The site on this putative pre-16S rRNA nuclease from Piscirickettsiaceae posed a mixed chemical problem. Its strands presented threonines, a glutamine and an arginine beside hydrophobic side chains, with tryptophans on the flanking helices. A binder had to cover the nonpolar surface while accommodating the polar groups scattered through it.

Target sequence: MPDWAGVNLPAQPPQGVYLGFDFGLKRIGWARGQTLTATATPGGILHSRDGVPDWPAITQLMDQWQPVALVVGLPFRLHDGSEQLTTQQARKFGQRLSGRMGKPVYFVPEQLSSKQAEAWIQRTGERTVPVDAAAAMIILETFLSQWNTP

Starting minibinder, 73 residues: PPFSKDRLIQEFFQFLNKNPKRLSPEEIERLAEAFRRFFFQGGSVEEFREVIEELAKSNPVFAELVEIVERLQ

Folding the sequences together gives this model.
């Protein structure tokens, strides 16, 4: 059983709808998924201003999808100092997200989500899906696949 | 009016939320595979609908999902 990292976590991950996020200073990719089928779909892009997330838009996603919990990717590319900064920024985003939305936030380490997203788009032909939204889907699927695995 | 992609996904997730203990593991896996085929692997609406209709023959809880899928057309 994985040791989950995150903010405001319950004893076990709740069953239901989750939203996943690929945090960036200018754009935040998002996805939605369901624990029962372990399926996720890319959602879209939220645009930030000077690193400030569009909290009203995130609130609208919460209202629309009624997630029981949320997932945020933690990028780990340690050979580049910018990834250490982006890891800290993603963690801060997850902390603010949990505090503002009142939901548990799970952190998922990810390293090549953008390359995996590009490969997924090429393989599936989903050319209208933004890379950041596909990356959020991959982050969320990583979590959901572990949810159903002993 | 026909469902948007987001609305269809939302209705599908709500169906799952309402009925988790009324679905067998086999039914869940068939739904997951049908969902992946339709939304990500180029599967037809007809193929997706056929899986849902077959499930409804043996488990009436799927009747609601049949109605949701009919809104795709």
């Amino acid at each position: 059983m994985p040791d989950w990292a995150g903010v405001n976590l319950p004893a076990q991950p709740p069953q239901g709808v989750y939203l996943g996020f690929d945090f960036g200073l200018k754009r935040i990719g998002w996805a939605r998924g369901q624990t029962l089928t372990a399926t996720a779909t890319p959602g879209g892009i939220l645009h930030s201003r000077d690193g400030v997330p569009d909290w009203p838009a995130i609130t609208q996603l919460m209202d629309q999808w009624q997630p029981v919990a949320l997932v945020v990717g933690l990028p780990f590319r340690l050979h580049d100092g910018s990834e250490q900064l982006t890891t800290q920024q993603a963690r801060k985003f997850g902390q603010r997200l949990s505090g503002r939305m009142g939901k548990p936030v799970y952190f998922v380490p990810e390293q090549l989500s953008s390359k995996q997203a590009e490969a997924w788009i090429q393989r599936t032909g989903e050319r209208t899906v933004p890379v950041d939204a596909a990356a959020a889907m991959i982050i969320l699927e990583t979590f959901l696949s572990q949810w159903n695995t002993p | 009016p026909p469902f948007s992609k987001d609305r269809l996904i939302q209705e599908f997730f709500q169906f799952l939320n309402k009925n988790p203990k009324r679905l067998s593991p086999e039914e869940i896996e068939r739904l997951a595979e049908a969902f992946r085929r339709f939304f990500f692997q180029g599967g037809s609406v007809e193929e997706f609908r056929e899986v849902i209709e077959e499930l409804a023959k043996s488990n009436p809880v799927f009747a609601e999902l049949v109605e949701i899928v009919e809104r795709l057309q």

Every structure and outcome here was computed, so the verdicts reflect predictions rather than measured affinities.

From the binder's first helix, Asp6, Ile9, Gln10, Phe13, Leu16 and Asn17 faced a stretch of the target running from Gln64 and Trp65 across Arg32 and Gln34 to the loop at Leu36 and Thr37. From the second, Ile28, Ala32, Phe35 and Phe40 continued from that loop past target Thr39 and Thr41 to Trp120. A script chose the changes, applying each set to the best design so far, the incumbent.

## Trial 1: Positions 13 and 40

F13L with F40V was predicted to diminish binding greatly. Binder Phe13 had lain against target Val17, Arg32, Gly33, Gln34 and Trp65, while Phe40 covered target Thr41, Pro42, Trp120 and Met137. The variant could not be placed reliably. Shrinking an aromatic residue on each helix probably removed too much packing, though their shares could not be separated.

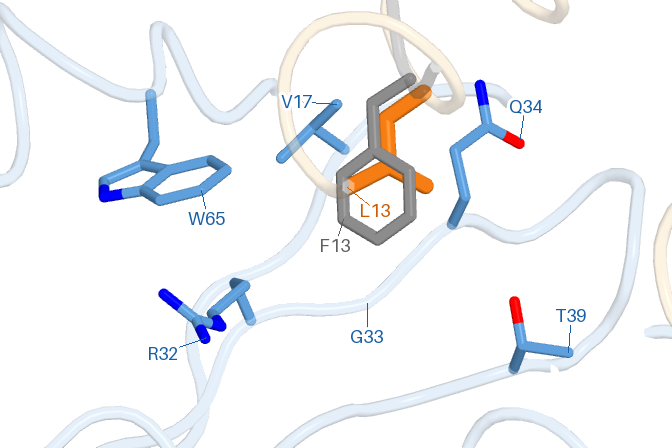
F13L overlaid on the earlier pose, with the old side chain gray, the new one orange, and target residues including Val17, Gln34 and Trp65 blue. Dashes in these pictures mark polar contacts in a single prediction; the text goes by what most predictions agree on, which may be fewer bonds.

## Trial 2: Position 40

With F40H alone, predicted affinity rose sharply. The histidine, on the second helix, kept contact with target Thr41 and Trp120, gave up Pro42 and Met137, and formed a hydrogen bond to the backbone of target Ala40. A flat ring able to satisfy a backbone polar group apparently suited this spot better than a purely hydrophobic one. F40H was carried forward.

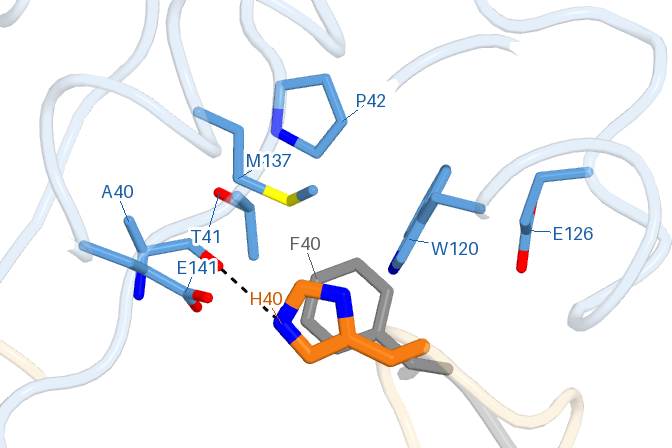
F40H beside target Ala40, Thr41, Pro42, Trp120 and Met137.

## Trial 3: Positions 6 and 9

The predicted effect of D6N with I9F was strongly negative. On the first helix, Asp6 had formed a salt bridge with target Arg32, and Ile9 had nestled against target Arg32, Thr41 and Trp65. No dependable binding arrangement emerged. Losing the charge, crowding the site with a ring, or both could have been responsible.

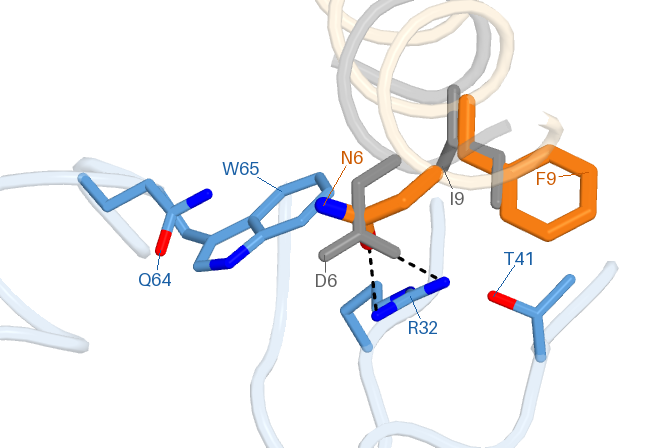
I9F and D6N with target Arg32, Thr41, Gln64 and Trp65.

## Trial 4: Position 16

L16V made the modelled interface deteriorate badly. Leucine had reached from the first helix to target Gln34, Leu36 and Thr37, whereas valine kept only the loop contacts. The shorter reach was a likely cause, perhaps compounded by the lower helix propensity of a beta-branched residue.

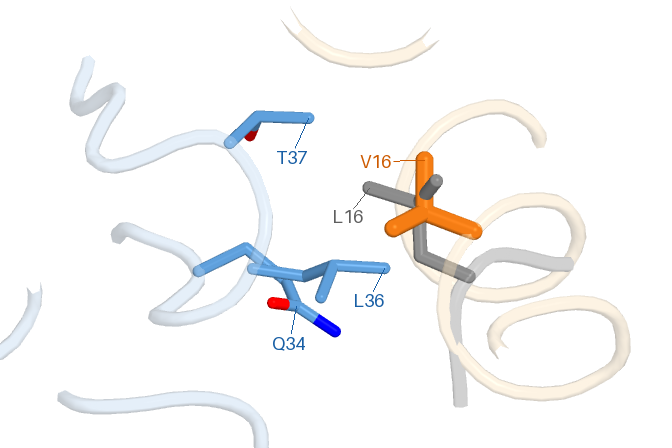
L16V next to target Gln34, Leu36 and Thr37.

## Trial 5: Position 32

A32T was predicted to be deleterious. Threonine still touched target Thr37, as alanine had, but binder Ile28, a turn away on the second helix, lost its own contact with that residue. The extra bulk may have disturbed a close fit against the target loop.

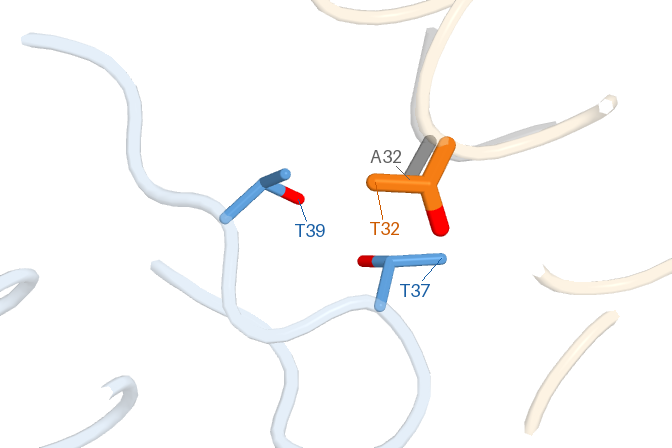
A32T facing target Thr37 and Thr39.

## Trial 6: Positions 23 and 35

L23Y and F35T together sent predicted affinity steeply down. In a binder loop, Tyr23 settled against target Leu36, which leucine had only grazed. On the second helix, however, Thr35 retained target Thr39 without reaching Thr41 as phenylalanine had, and binder Leu16 and Ile28 both lost target Thr37. These losses seemed to outweigh the gain, though neither change was tested alone.

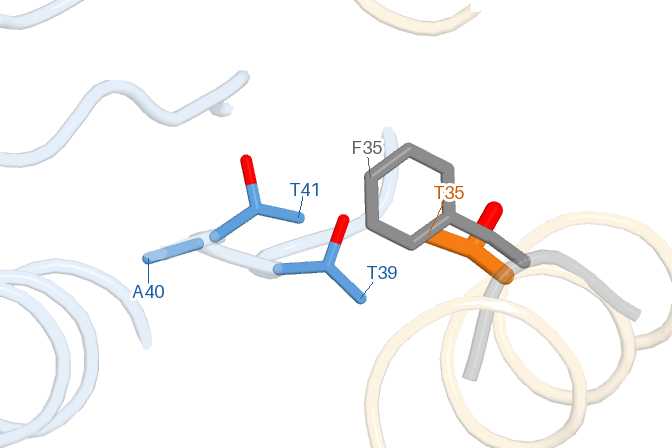
F35T alongside target Thr39, Ala40 and Thr41.

## Trial 7: Positions 35 and 40

Combining F35I and H40I had a large negative predicted effect. Ile35 kept only target Thr39, and Ile40 only target Trp120. Both positions lost target Thr41, the hydrogen bond to the target's Ala40 backbone disappeared, and the binder shifted. Branched aliphatic side chains were apparently poor substitutes for this pair of rings.

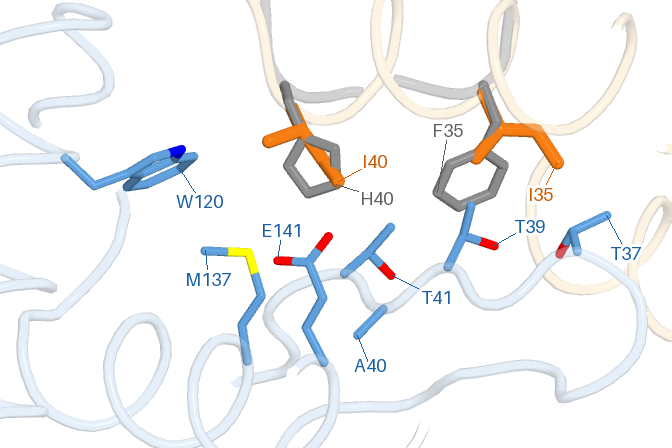
H40I and F35I with target Thr39, Ala40, Thr41 and Trp120.

## Trial 8: Positions 6 and 13

D6E plus F13Y was predicted to be highly deleterious. Glu6 preserved the charge but lost the salt bridge to target Arg32, instead hydrogen bonding to target Gln64 and leaning on Trp65. Tyr13 touched the same residues as phenylalanine. The lost bridge was the more visible explanation, although the added hydroxyl could also have carried a cost.

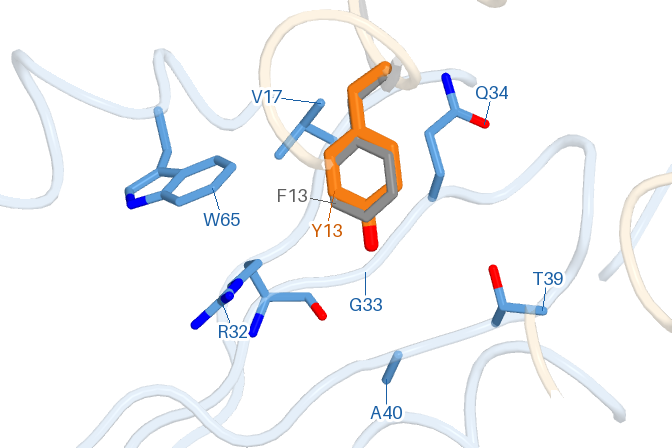
F13Y among target Val17, Arg32, Gly33, Gln34 and Trp65.

## Trial 9: Position 32

With A32V, predicted affinity fell a long way. Either side chain contacted target Thr37, so the contacts alone did not explain the result. Taken with A32T, it suggested that this helical position had little tolerance for larger, beta-branched residues, whether polar or hydrophobic.

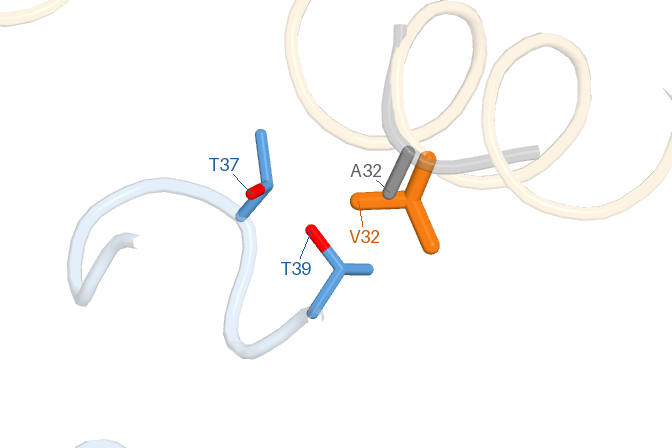
A32V near target Thr37 and Thr39.

## Trial 10: Positions 6 and 35

D6K with F35L was predicted to diminish binding severely. The model gave no trustworthy placement from which to read new contacts. Lysine put a positive charge where aspartate had paired with target Arg32, making repulsion plausible. Leucine may also have covered target Thr39 and Thr41 less well than phenylalanine.

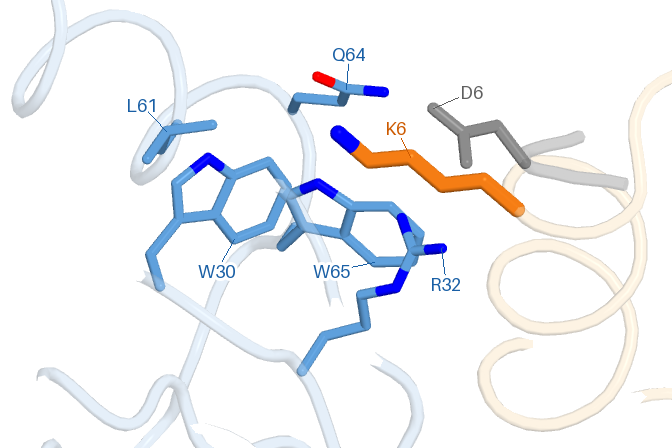
D6K superimposed on the earlier pose, near target Arg32, Gln64 and Trp65.

## Trial 11: Positions 14 and 17

Q14M and N17S, both on the first helix, were together predicted to boost binding. Ser17 hydrogen bonded to target Gln34, as asparagine had, while position 14 made no consistent target contact before or after. These contacts left the gain unexplained. A shorter hydrogen-bonding side chain might have allowed a closer approach, or methionine might have supported the helix. Both changes joined F40H in the incumbent.

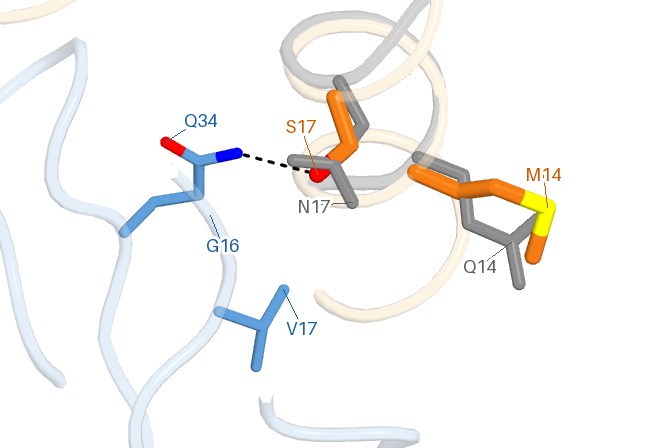
N17S and Q14M with target Gly16, Val17 and Gln34.

## Trial 12: Position 10

Q10H was predicted to be neutral. On the first helix, histidine reproduced glutamine's hydrogen bond to the target's Gln64 backbone and its contact with Trp65. It added packing against Gln64, while binder Leu16 lost target Thr37. The two side chains seemed to do much the same job, and the incumbent stayed.

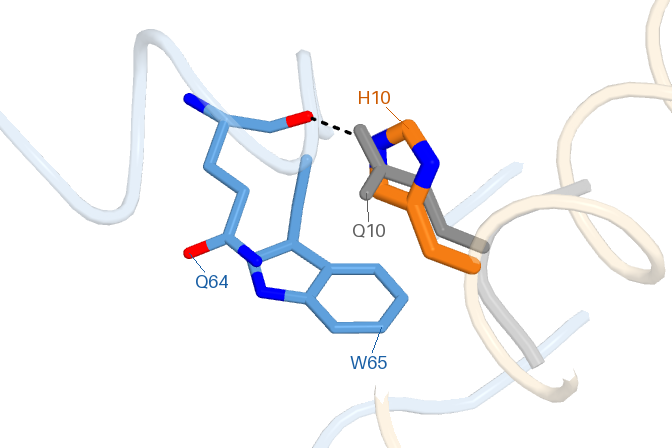
Q10H beside target Gln64 and Trp65.

## Trial 13: Positions 13 and 32

Under F13L and A32V, the modelled interface deteriorated drastically. In the incumbent, Phe13 covered target Val17, Arg32, Gly33 and Gln34 and made a backbone hydrogen bond with Gln34, while Ala32 met target Thr37. The variant found no convincing orientation. Since A32V had already been very costly alone, this trial could not establish how much the ring mattered.

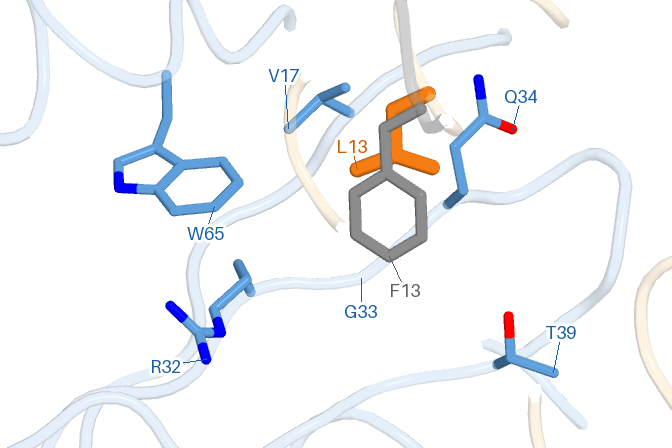
F13L laid over the earlier pose, with target Val17, Arg32, Gly33 and Gln34.

## Trial 14: Position 4

S4N left predicted affinity essentially unchanged. Neither residue at this binder loop position engaged the target consistently. Elsewhere, binder His40 gained a hydrogen bond to target Trp120 and contact with Met137, but these distant additions brought no clear advantage, and the change was not kept.

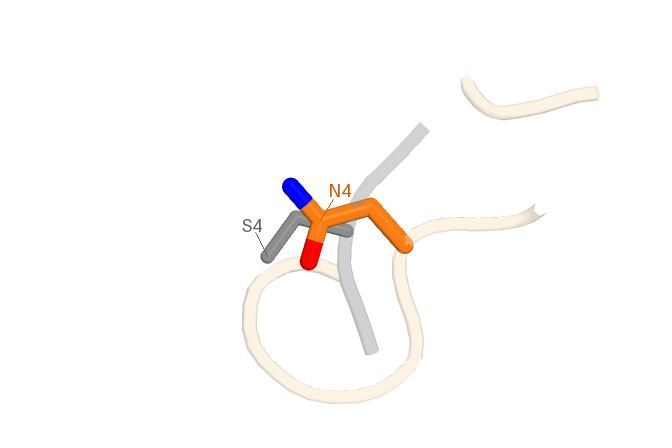
S4N, with no target residue near enough to be drawn.

## Trial 15: Position 36

For R36L, the predicted effect was heavily negative. Arg36, on the second helix, had only brushed target Thr37 and Thr39, yet without it the binder could not be positioned with confidence. Such light contact did not account for the loss. Arginine might have contributed through its charge or by stabilizing the binder itself.

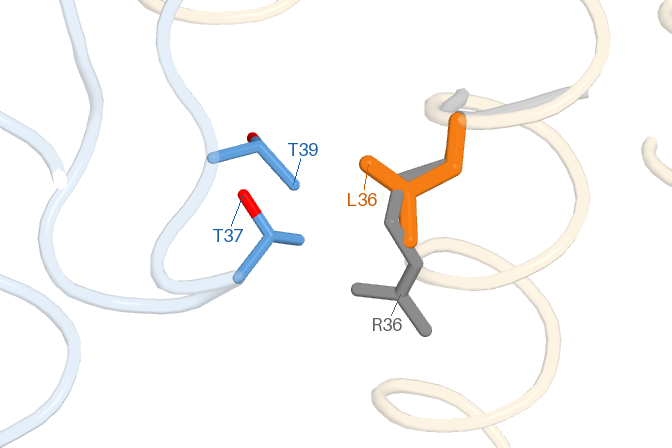
R36L mapped onto the earlier pose, beside target Thr37 and Thr39.

## Trial 16: Position 44

S44T had a neutral predicted effect. This binder loop residue had no lasting contact with the target as either serine or threonine, so the extra methyl group presumably had little to act on. The incumbent kept serine.

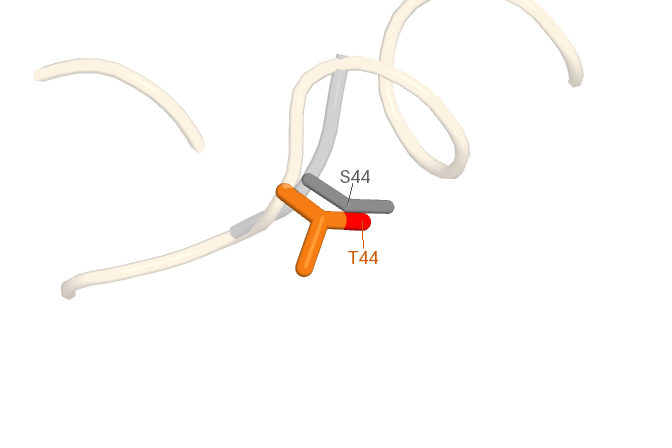
S44T, with no target residue within drawing distance.

## Trial 17: Positions 10 and 39

With Q10H and F39M, the modelled interface held about level. His10 again preserved glutamine's contacts and added packing against target Gln64. Met39, on the second helix, rested on target Thr41 as phenylalanine had, and binder Arg36 gained a hydrogen bond to the target's Thr37 backbone. Because Q10H alone had been neutral, methionine appeared tolerable here. Neither change was retained.

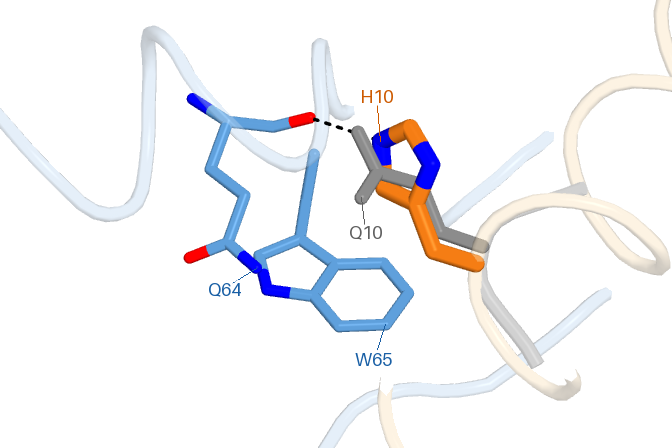
Q10H shown with target Gln64 and Trp65.

## Trial 18: Position 6

D6Q was predicted to be strongly deleterious. Glutamine lost the salt bridge and merely skimmed target Arg32, Gln64 and Trp65, while binder Ile28 lost target Thr37. A new salt bridge from binder Lys5 to target Glu126 did not compensate, nor did hydrogen bonds from binder Arg36 to the target's Thr37 backbone and from binder His40 to target Trp120. As an isolated change, this gave the clearest evidence for the value of Asp6.

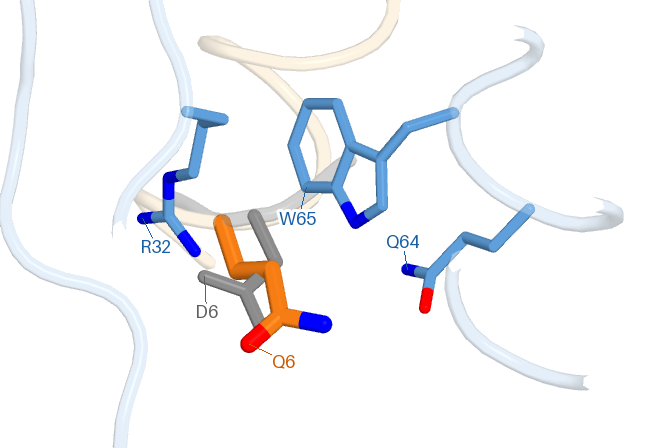
D6Q near target Arg32, Gln64 and Trp65.

## The final design and what the target favored

The best design was the incumbent from trial 11, carrying F40H, Q14M and N17S. Its interface was modelled with confidence, and its predicted binding was far better than that of the start.

Final sequence: PPFSKDRLIQEFFMFLSKNPKRLSPEEIERLAEAFRRFFHQGGSVEEFREVIEELAKSNPVFAELVEIVERLQ

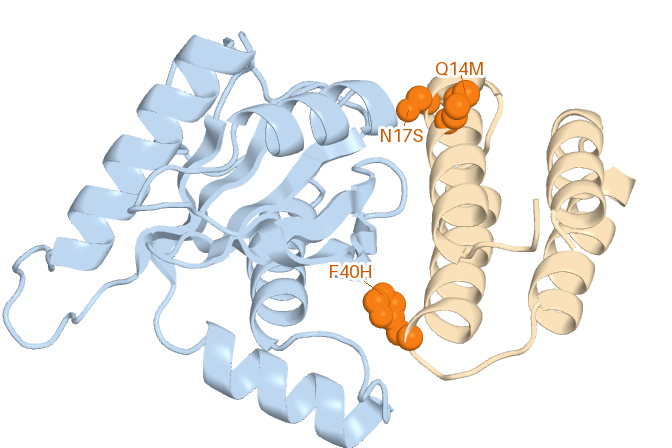
The whole final complex, with the target pale blue, the binder pale orange, and the side chains changed by Q14M, N17S and F40H as orange spheres.

On the binder's first helix, the predictions favored aspartate at position 6, apparently for both its charge and its length opposite target Arg32, and leucine at 16 to span target Gln34 and the adjoining loop. Ile9 and Phe13 supplied broad hydrophobic packing, although neither was changed alone. Position 10 accepted glutamine or histidine for bonding to the target's Gln64 backbone. Ser17, bonded to target Gln34, was favored in combination with Met14.

On the second helix, they favored a small alanine at 32, with Ile28 also resting on target Thr37, and arginine at 36 despite its sparse contacts. Phe35 spanned target Thr39 and Thr41, though its support came only from paired changes, and position 39 appeared to take phenylalanine or methionine. The largest predicted gain came from histidine at 40, a polar ring that met target Trp120 while bonding to the target's Ala40 backbone.

The predictions argued against replacing Asp6 or Arg36, shortening Leu16, putting beta-branched bulk at 32, and the combinations that removed rings at 13, 35 or 40. Extra contacts elsewhere did not make up for a disrupted fit at these positions.